Biochemist: The binder, a nanobody, covers a stretch of strands and the neighbouring loops and helix on the [ribosomal protein bS18]-alanine N-acetyltransferase from Parashewanella. Numbering runs sequentially along each chain, with no antibody scheme.

Target: MNTTAQNQFKFVTTKKQHLEQILEIENSAHSYPWSESNLSSCFSRLYHNTGVELNGKLVAFSIIHQVVDESTLMDICVHPNYQGFGFGKQLLIHAIDQAKNRNSAVMMLEVRASNHKALSLYEHLGFTETHRRKEYYQADSKREDAIMMELRFD

Starting binder: QVQLQESGGGLVQAGGSLRLSCAASGSSIIFYNMGWYRQAPGKLRELVAAITRRGSTDYADSVKGRFTISRDNAKNTVYLQMNSLKAEDTAVYYCNALDVGLGGPKNYWGQGTQVTVSS

Backbone model:
């Protein structure tokens, strides 16, 4: 068994040329993936996008929106074949550090109330719940709250 | 889901002031980054002012010191105070709500309100 994922990965800035790889990861990993249009719209001035590259292949990505001192983790996604190796956590820690370097005072996010794995990770990293958006998500016959969380740096 | 309605536009002489209002319904603005954009004939829509969910503000260079964005979450309303108006401020002004939550960025727009600055 080879743990090359831990020994040979690097963080890269993702750009519009990575869109096809980002879309593949998004579609394969999320039950409710973003549209190509939404992903494509995140390569503008206010977005700070990072990926995890393993042997030249993009295996995870994050999308951060930041206005002034307020950052938001909009999406974070690890390709299913590379889950369970800590890439999601390492990418999130990296994104937090980068937001601090850009003088962010806070990182905010939203998560589905049913996503206990993500909630656990966010709480472990110090995120705390601030609000709930009741019945925010309507995709099928099910309505679900979105939990808003934040990690303050100040 | 959020609906936005602008008001307060009109005709004003150069050097004058106007205050635009953006009343939101269907959702609380506490969930959105809010902004004012404008579009003059033959030009692209451009950001004028933005205000984050936590109240930090950002302005286009052309309006800094003259325009002030504010939000009143209790009244579900966003304002743009426009002072020292110039002819080049003539445009349709649009309120914007940006949802940066689940499912990717979503922009919601009002119908716009005309501001005309005469010399």
């Amino acid at each position: 068994m080879n743990t090359t994922a831990q020994n040979q990965f690097k963080f890269v800035t993702t750009k519009k040329q990575h869109l096809e790889q980002i879309l593949e990861i998004e579609n394969s990993a999320h039950s409710y993936p973003w549209s190509e249009s939404n992903l494509s719209s995140c390569f503008s001035r206010l977005y700070h996008n990072t990926g995890v590259e393993l042997n030249g292949k993009l295996v995870a990505f994050s999308i951060i929106h930041q206005v002034v001192d307020e950052s938001t983790l909009m999406d974070i996604c690890v390709h299913p074949n590379y889950q369970g190796f800590g890439f999601g956590k390492q990418l999130l820690i990296h994104a937090i550090d980068q937001a601090k370097n850009r003088n962010s005072a806070v990182m905010m996010l939203e998560v589905r109330a049913s996503n206990h794995k993500a909630l656990s990770l966010y709480e472990h990293l110090g995120f705390t719940e601030t609000h709930r958006r009741k019945e925010y998500y309507q995709a099928d016959s099910k309505r679900e709250d979105a939990i808003m969380m934040e990690l303050r740096f100040d | 889901q959020v609906q936005l309605q602008e008001s307060g536009g009109g005709l004003v002489q150069a050097g004058g002031s106007l205050r635009l209002s953006c009343a939101a319904s269907g959702s609380s603005i506490i969930f959105y980054n809010m902004g004012w954009y404008r579009q003059a004939p033959g030009k692209l829509r451009e950001l004028v002012a933005a205000i984050t969910r936590r109240g930090s503000t950002d302005y286009a260079d052309s309006v800094k010191g003259r325009f002030t964005i504010s939000r009143d979450n209790a009244k579900n309303t966003v304002y743009l105070q426009m002072n020292s108006l110039k002819a080049e401020d003539t445009a349709v002004y649009y309120c914007n709500a940006l949802d940066v939550g689940l499912g990717g960025p979503k922009n919601y727009w009002g119908q716009g309100t005309q501001v005309t600055v005469s010399s």

Structural biologist: All the structures and outcomes here are computed predictions, untested by experiment. Each trial is compared with the current lead, initially the starting binder.

Biochemist: The first trial pairs F to L at position 31, in CDR1, with P to R at position 105, in CDR3. F31 rests on target R133 and M148, and P105 on target W34, C42 and M74. Do they affect binding?

Structural biologist: They seem to: predicted binding weakens sharply. Both new residues only graze the target, and binder R53 loses its bonds to target E70 and T72. Lost hydrophobic packing may be responsible, but neither mutation is isolated.

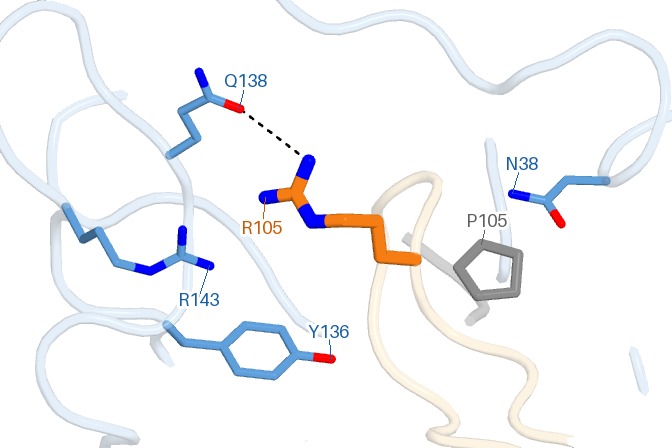
P to R at position 105 near target N38 and Y136, with the old binder laid onto the new pose, the old side chain gray, the new orange and target residues blue. Each close-up shows one of several predicted models, with close polar atoms joined by dashes; the text counts only contacts that most of the models share.

Biochemist: Is L to I at position 102 predicted to strengthen or weaken binding? This CDR3 leucine lies against target E110, V111 and R112.

Structural biologist: Predicted to weaken it. Isoleucine keeps those neighbours and adds backbone hydrogen bonds to target W34 and Y137, so the contacts don't explain the decline.

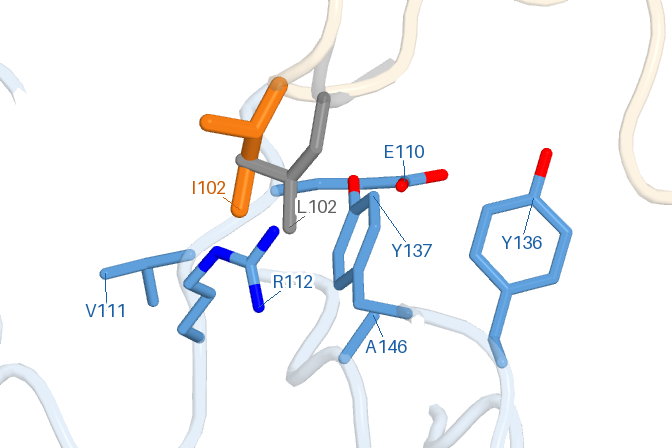
L to I at position 102, with target E110, V111, R112 and Y137.

Biochemist: Before I order G to Q at position 104, does it hurt binding? That CDR3 glycine only brushes target W34, N38 and M74.

Structural biologist: Yes, predicted binding suffers badly. Glutamine reaches target Y137, but the binder shifts and its R53 loses its bonds to target E70. The loop may need glycine's small size or flexibility.

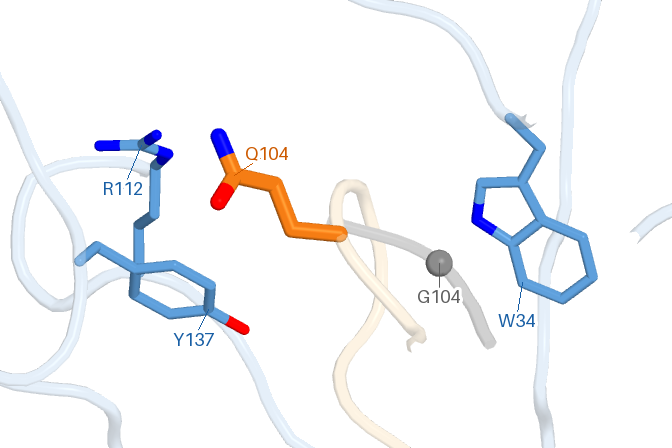
G to Q at position 104 near target W34, R112 and Y137, with the old binder laid onto the new pose.

Biochemist: Would G to A at position 101 be worth keeping? This CDR3 glycine makes slight contact with target M74 and E110.

Structural biologist: No, predicted binding declines. Alanine meets target Y136, but perhaps restricts the backbone in a way that outweighs the contact.

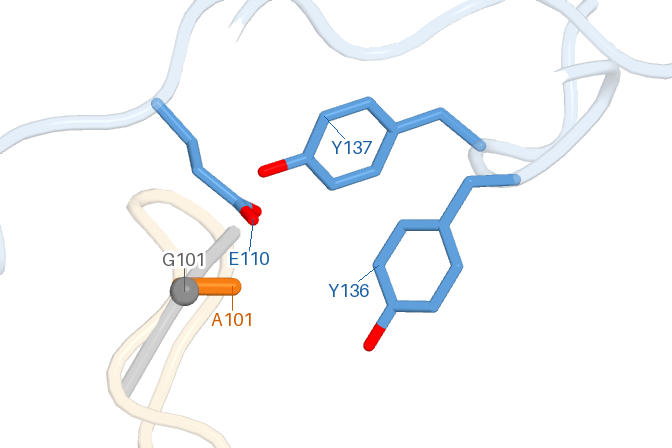
G to A at position 101, with target E110, Y136 and Y137.

Biochemist: Do R to H at position 54 and G to M at position 104 together affect binding? R54, in CDR2, touches target E70 and M108 and forms a salt bridge with E150, close to the positive R152. G104 has only those glancing contacts.

Structural biologist: They seem to: modelled binding is much weaker. Histidine hydrogen-bonds to target E70 and E150 but loses the salt bridge, while methionine makes little contact. Either could be responsible, though losing G104 is also costly on its own with glutamine.

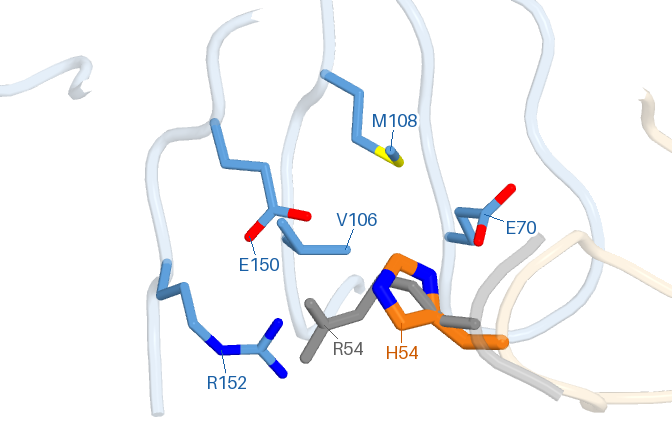
R to H at position 54, with target E70, M108, E150 and R152.

Biochemist: Which way does the prediction go for D to L at position 99 with P to T at position 105? D99, in CDR3, forms a salt bridge with target R133 and a hydrogen bond with Y136, near the negative E110. P105 sits on its hydrophobic patch.

Structural biologist: The pair is predicted to weaken binding greatly. Leucine touches target R133 and Y136 without those bonds, threonine finds no stable partner, and the binder moves. Both losses plausibly matter, but I can't separate them.

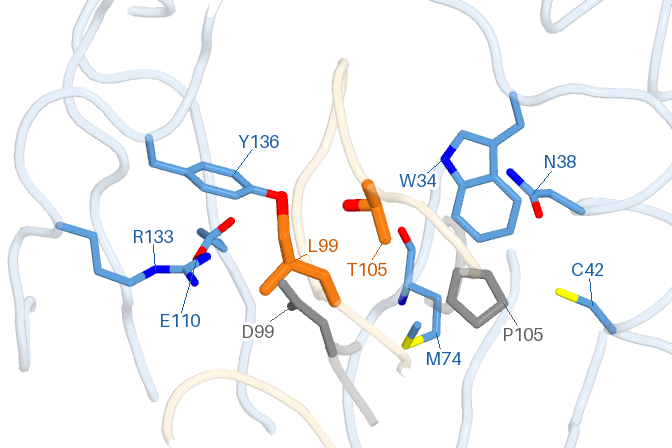
D to L at position 99 and P to T at position 105, with target W34, C42, M74, R133 and Y136.

Biochemist: Does S to H at position 56 hurt binding? This CDR2 serine touches target V68 and hydrogen-bonds to D69.

Structural biologist: Yes, predicted binding suffers. Histidine keeps both contacts, but binder T52 stops packing against target E70. The larger ring may nudge the loop.

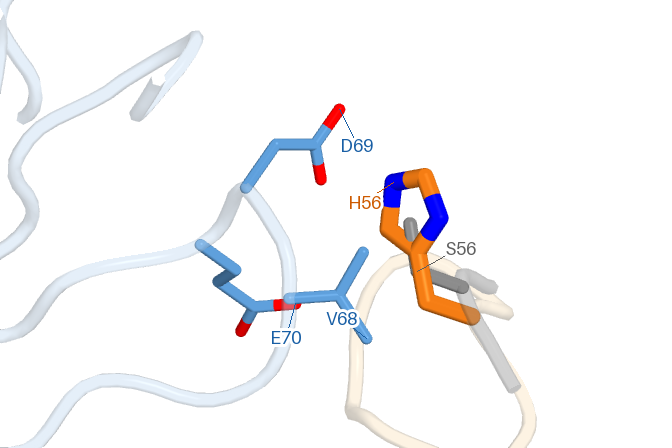
S to H at position 56, with target V68, D69 and E70.

Biochemist: Would V to M at position 100 be worth adopting? This CDR3 valine nestles against target H65, T72 and M74.

Structural biologist: Yes, predicted binding improves, and this becomes the current lead. Methionine has the same partners. Its flexible chain may fit them better, though the contacts reveal no cause.

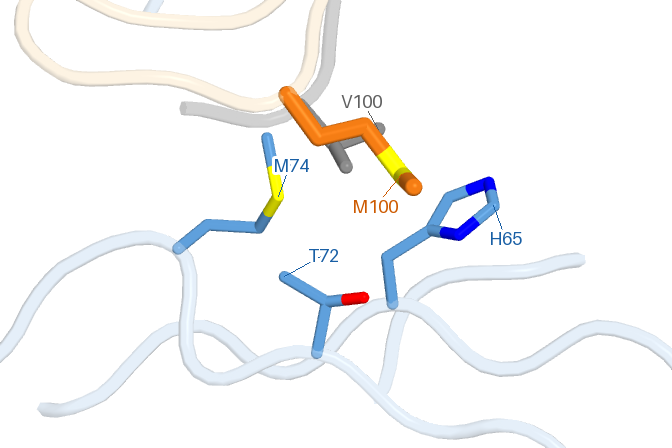
V to M at position 100, with target H65, T72 and M74.

Biochemist: Does R to N at position 53 affect binding? R53, in CDR2, holds target E70 by a salt bridge and a backbone hydrogen bond, hydrogen-bonds to T72 and leans on M108.

Structural biologist: It seems to: predicted binding falls steeply. Asparagine scarcely reaches target E70, and binder S56 and D58 come off target V68. Arginine's length and charge probably anchor the whole loop.

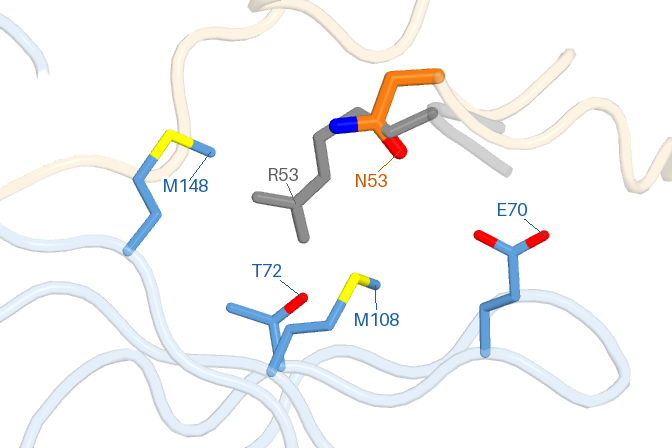
R to N at position 53, with target E70, T72 and M108.

Biochemist: Are L to S at position 102 and K to R at position 106 predicted to strengthen or weaken binding? In the current lead, L102 touches target E110 through R112 and Y137, with a backbone hydrogen bond to Y137. K106, also in CDR3, has no lasting contact.

Structural biologist: Predicted to weaken it greatly. Both new residues settle against target W34, the binder shifts, and its S56 and D58 leave target V68. CDR3 may be pulling it out of place, through either mutation or both.

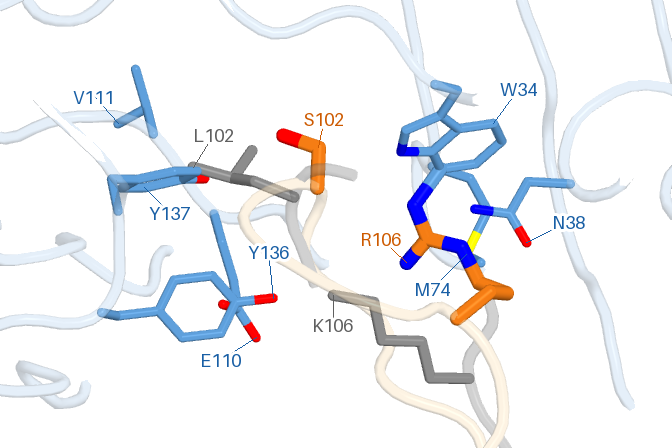
L to S at position 102 and K to R at position 106, with target W34, E110, V111 and Y137.

Biochemist: Before ordering S to E at position 56, should I expect harm? The serine still contacts target V68 and D69.

Structural biologist: Yes, predicted binding suffers heavily. Glutamate loses the hydrogen bond and puts negative charge beside target D69, while binder R53 loses its backbone bond to target E70. Repulsion probably adds to the bulk problem suggested by histidine.

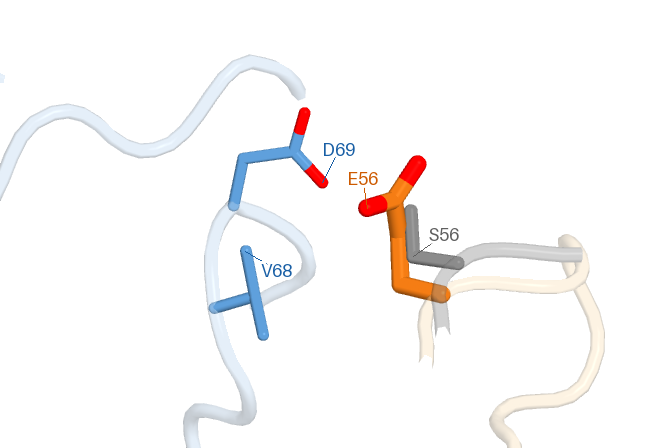
S to E at position 56, with target V68 and D69.

Biochemist: Would N to I at position 33 with M to V at position 100 be worth keeping? N33, in CDR1, skims target H65, V67 and E70, and M100 rests on target H65, T72 and M74.

Structural biologist: Yes, predicted binding improves, making this the current lead. Valine keeps the same partners, and isoleucine only brushes target H65 and E70. With valine restored, I33 is the sole difference from the start, so it earns credit. A nonpolar side chain may suit this spot, though its sparse contacts explain little.

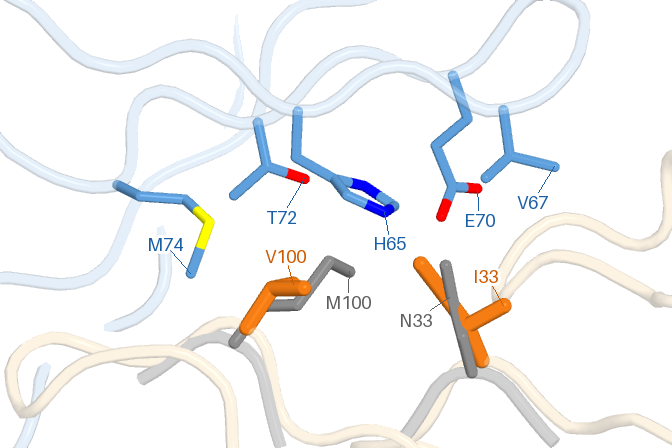
N to I at position 33 and M to V at position 100, with target H65, V67, E70, T72 and M74.

Biochemist: Does R to Y at position 53 affect binding? The arginine still engages target E70, T72 and M108.

Structural biologist: It seems to: predicted binding weakens greatly. Tyrosine keeps the backbone bond to target E70 and the contact with M108, but loses the salt bridge and the T72 hydrogen bond. Bulk apparently can't replace arginine's charged tip.

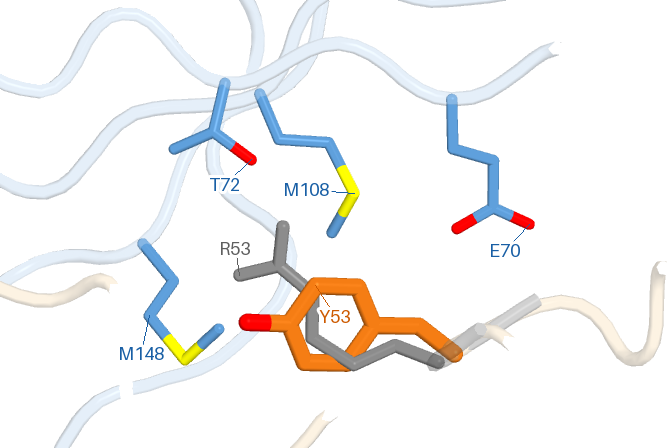
R to Y at position 53, with target E70, T72 and M108.

Biochemist: Is D to E at position 99 predicted to strengthen or weaken binding? The aspartate bonds to target R133 and Y136, close to E110.

Structural biologist: Predicted to weaken it. Glutamate keeps both bonds and no longer sits close to target E110, so the contacts offer no explanation.

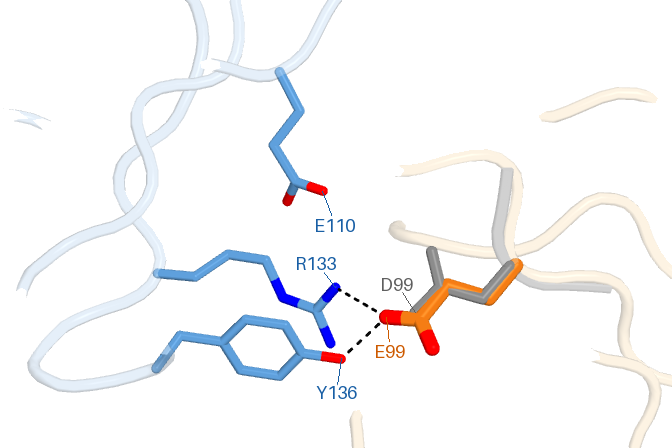
D to E at position 99, with target E110, R133 and Y136.

Biochemist: Would L to S at position 102 with G to L at position 103 hurt binding? L102 lies along target E110 through R112 and Y137, and G103 makes a backbone hydrogen bond to target N38.

Structural biologist: No, the pair is predicted to help, and becomes the current lead. Serine hydrogen-bonds to target E110 and Y137, and through its backbone to W34 and E110. Leucine keeps the N38 bond and packs against target Y136 and Y137, although binder D99 loses its bond to Y136. Polar bonds beside new aromatic packing may explain the gain, but neither mutation is tested alone.

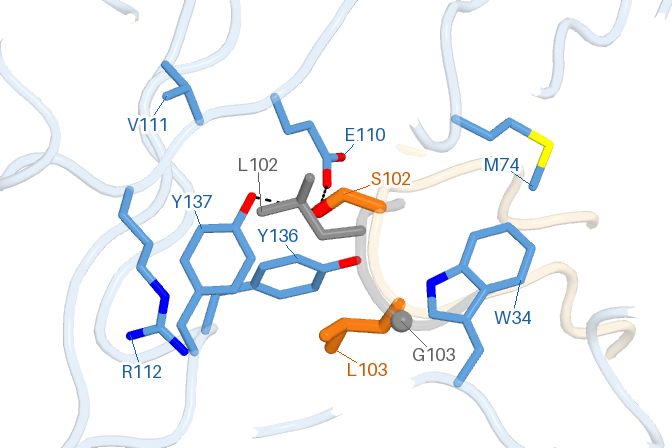
L to S at position 102 and G to L at position 103, with target W34, E110, Y136 and Y137.

Biochemist: Which design is best overall?

Structural biologist: That last one, carrying I33, S102 and L103. It is predicted to bind far better than the start, with a confidently modelled interface.

Final binder: QVQLQESGGGLVQAGGSLRLSCAASGSSIIFYIMGWYRQAPGKLRELVAAITRRGSTDYADSVKGRFTISRDNAKNTVYLQMNSLKAEDTAVYYCNALDVGSLGPKNYWGQGTQVTVSS

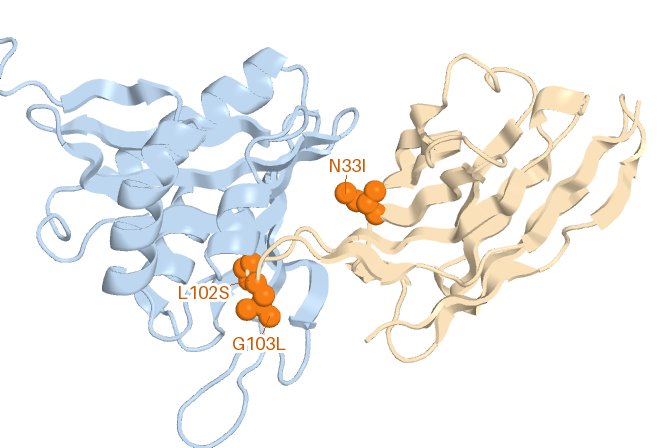
The final complex, with the target pale blue, the binder pale orange and side chains that differ from the start as orange spheres.

Biochemist: So what does this target want from a binder?

Structural biologist: In CDR2, the predictions favor arginine at 53 for target E70 and T72, and a small, neutral hydrogen-bonding residue at 56 beside target D69. In CDR1, they favor isoleucine at 33, which ends up against target V67. In CDR3, they favor aspartate at 99 for target R133, valine or methionine at 100, glycines at 101 and 104, and S102 together with L103 against the target's tyrosine loop. Binder F31 and P105 supply hydrophobic packing and R54 a salt bridge, though each is changed only in a pair.

They argue against removing the charge at 53, adding bulk or negative charge at 56, and giving 101 or 104 a side chain. Even conservative swaps at 99 and 102 lower predicted binding, so extra contacts alone are no guarantee.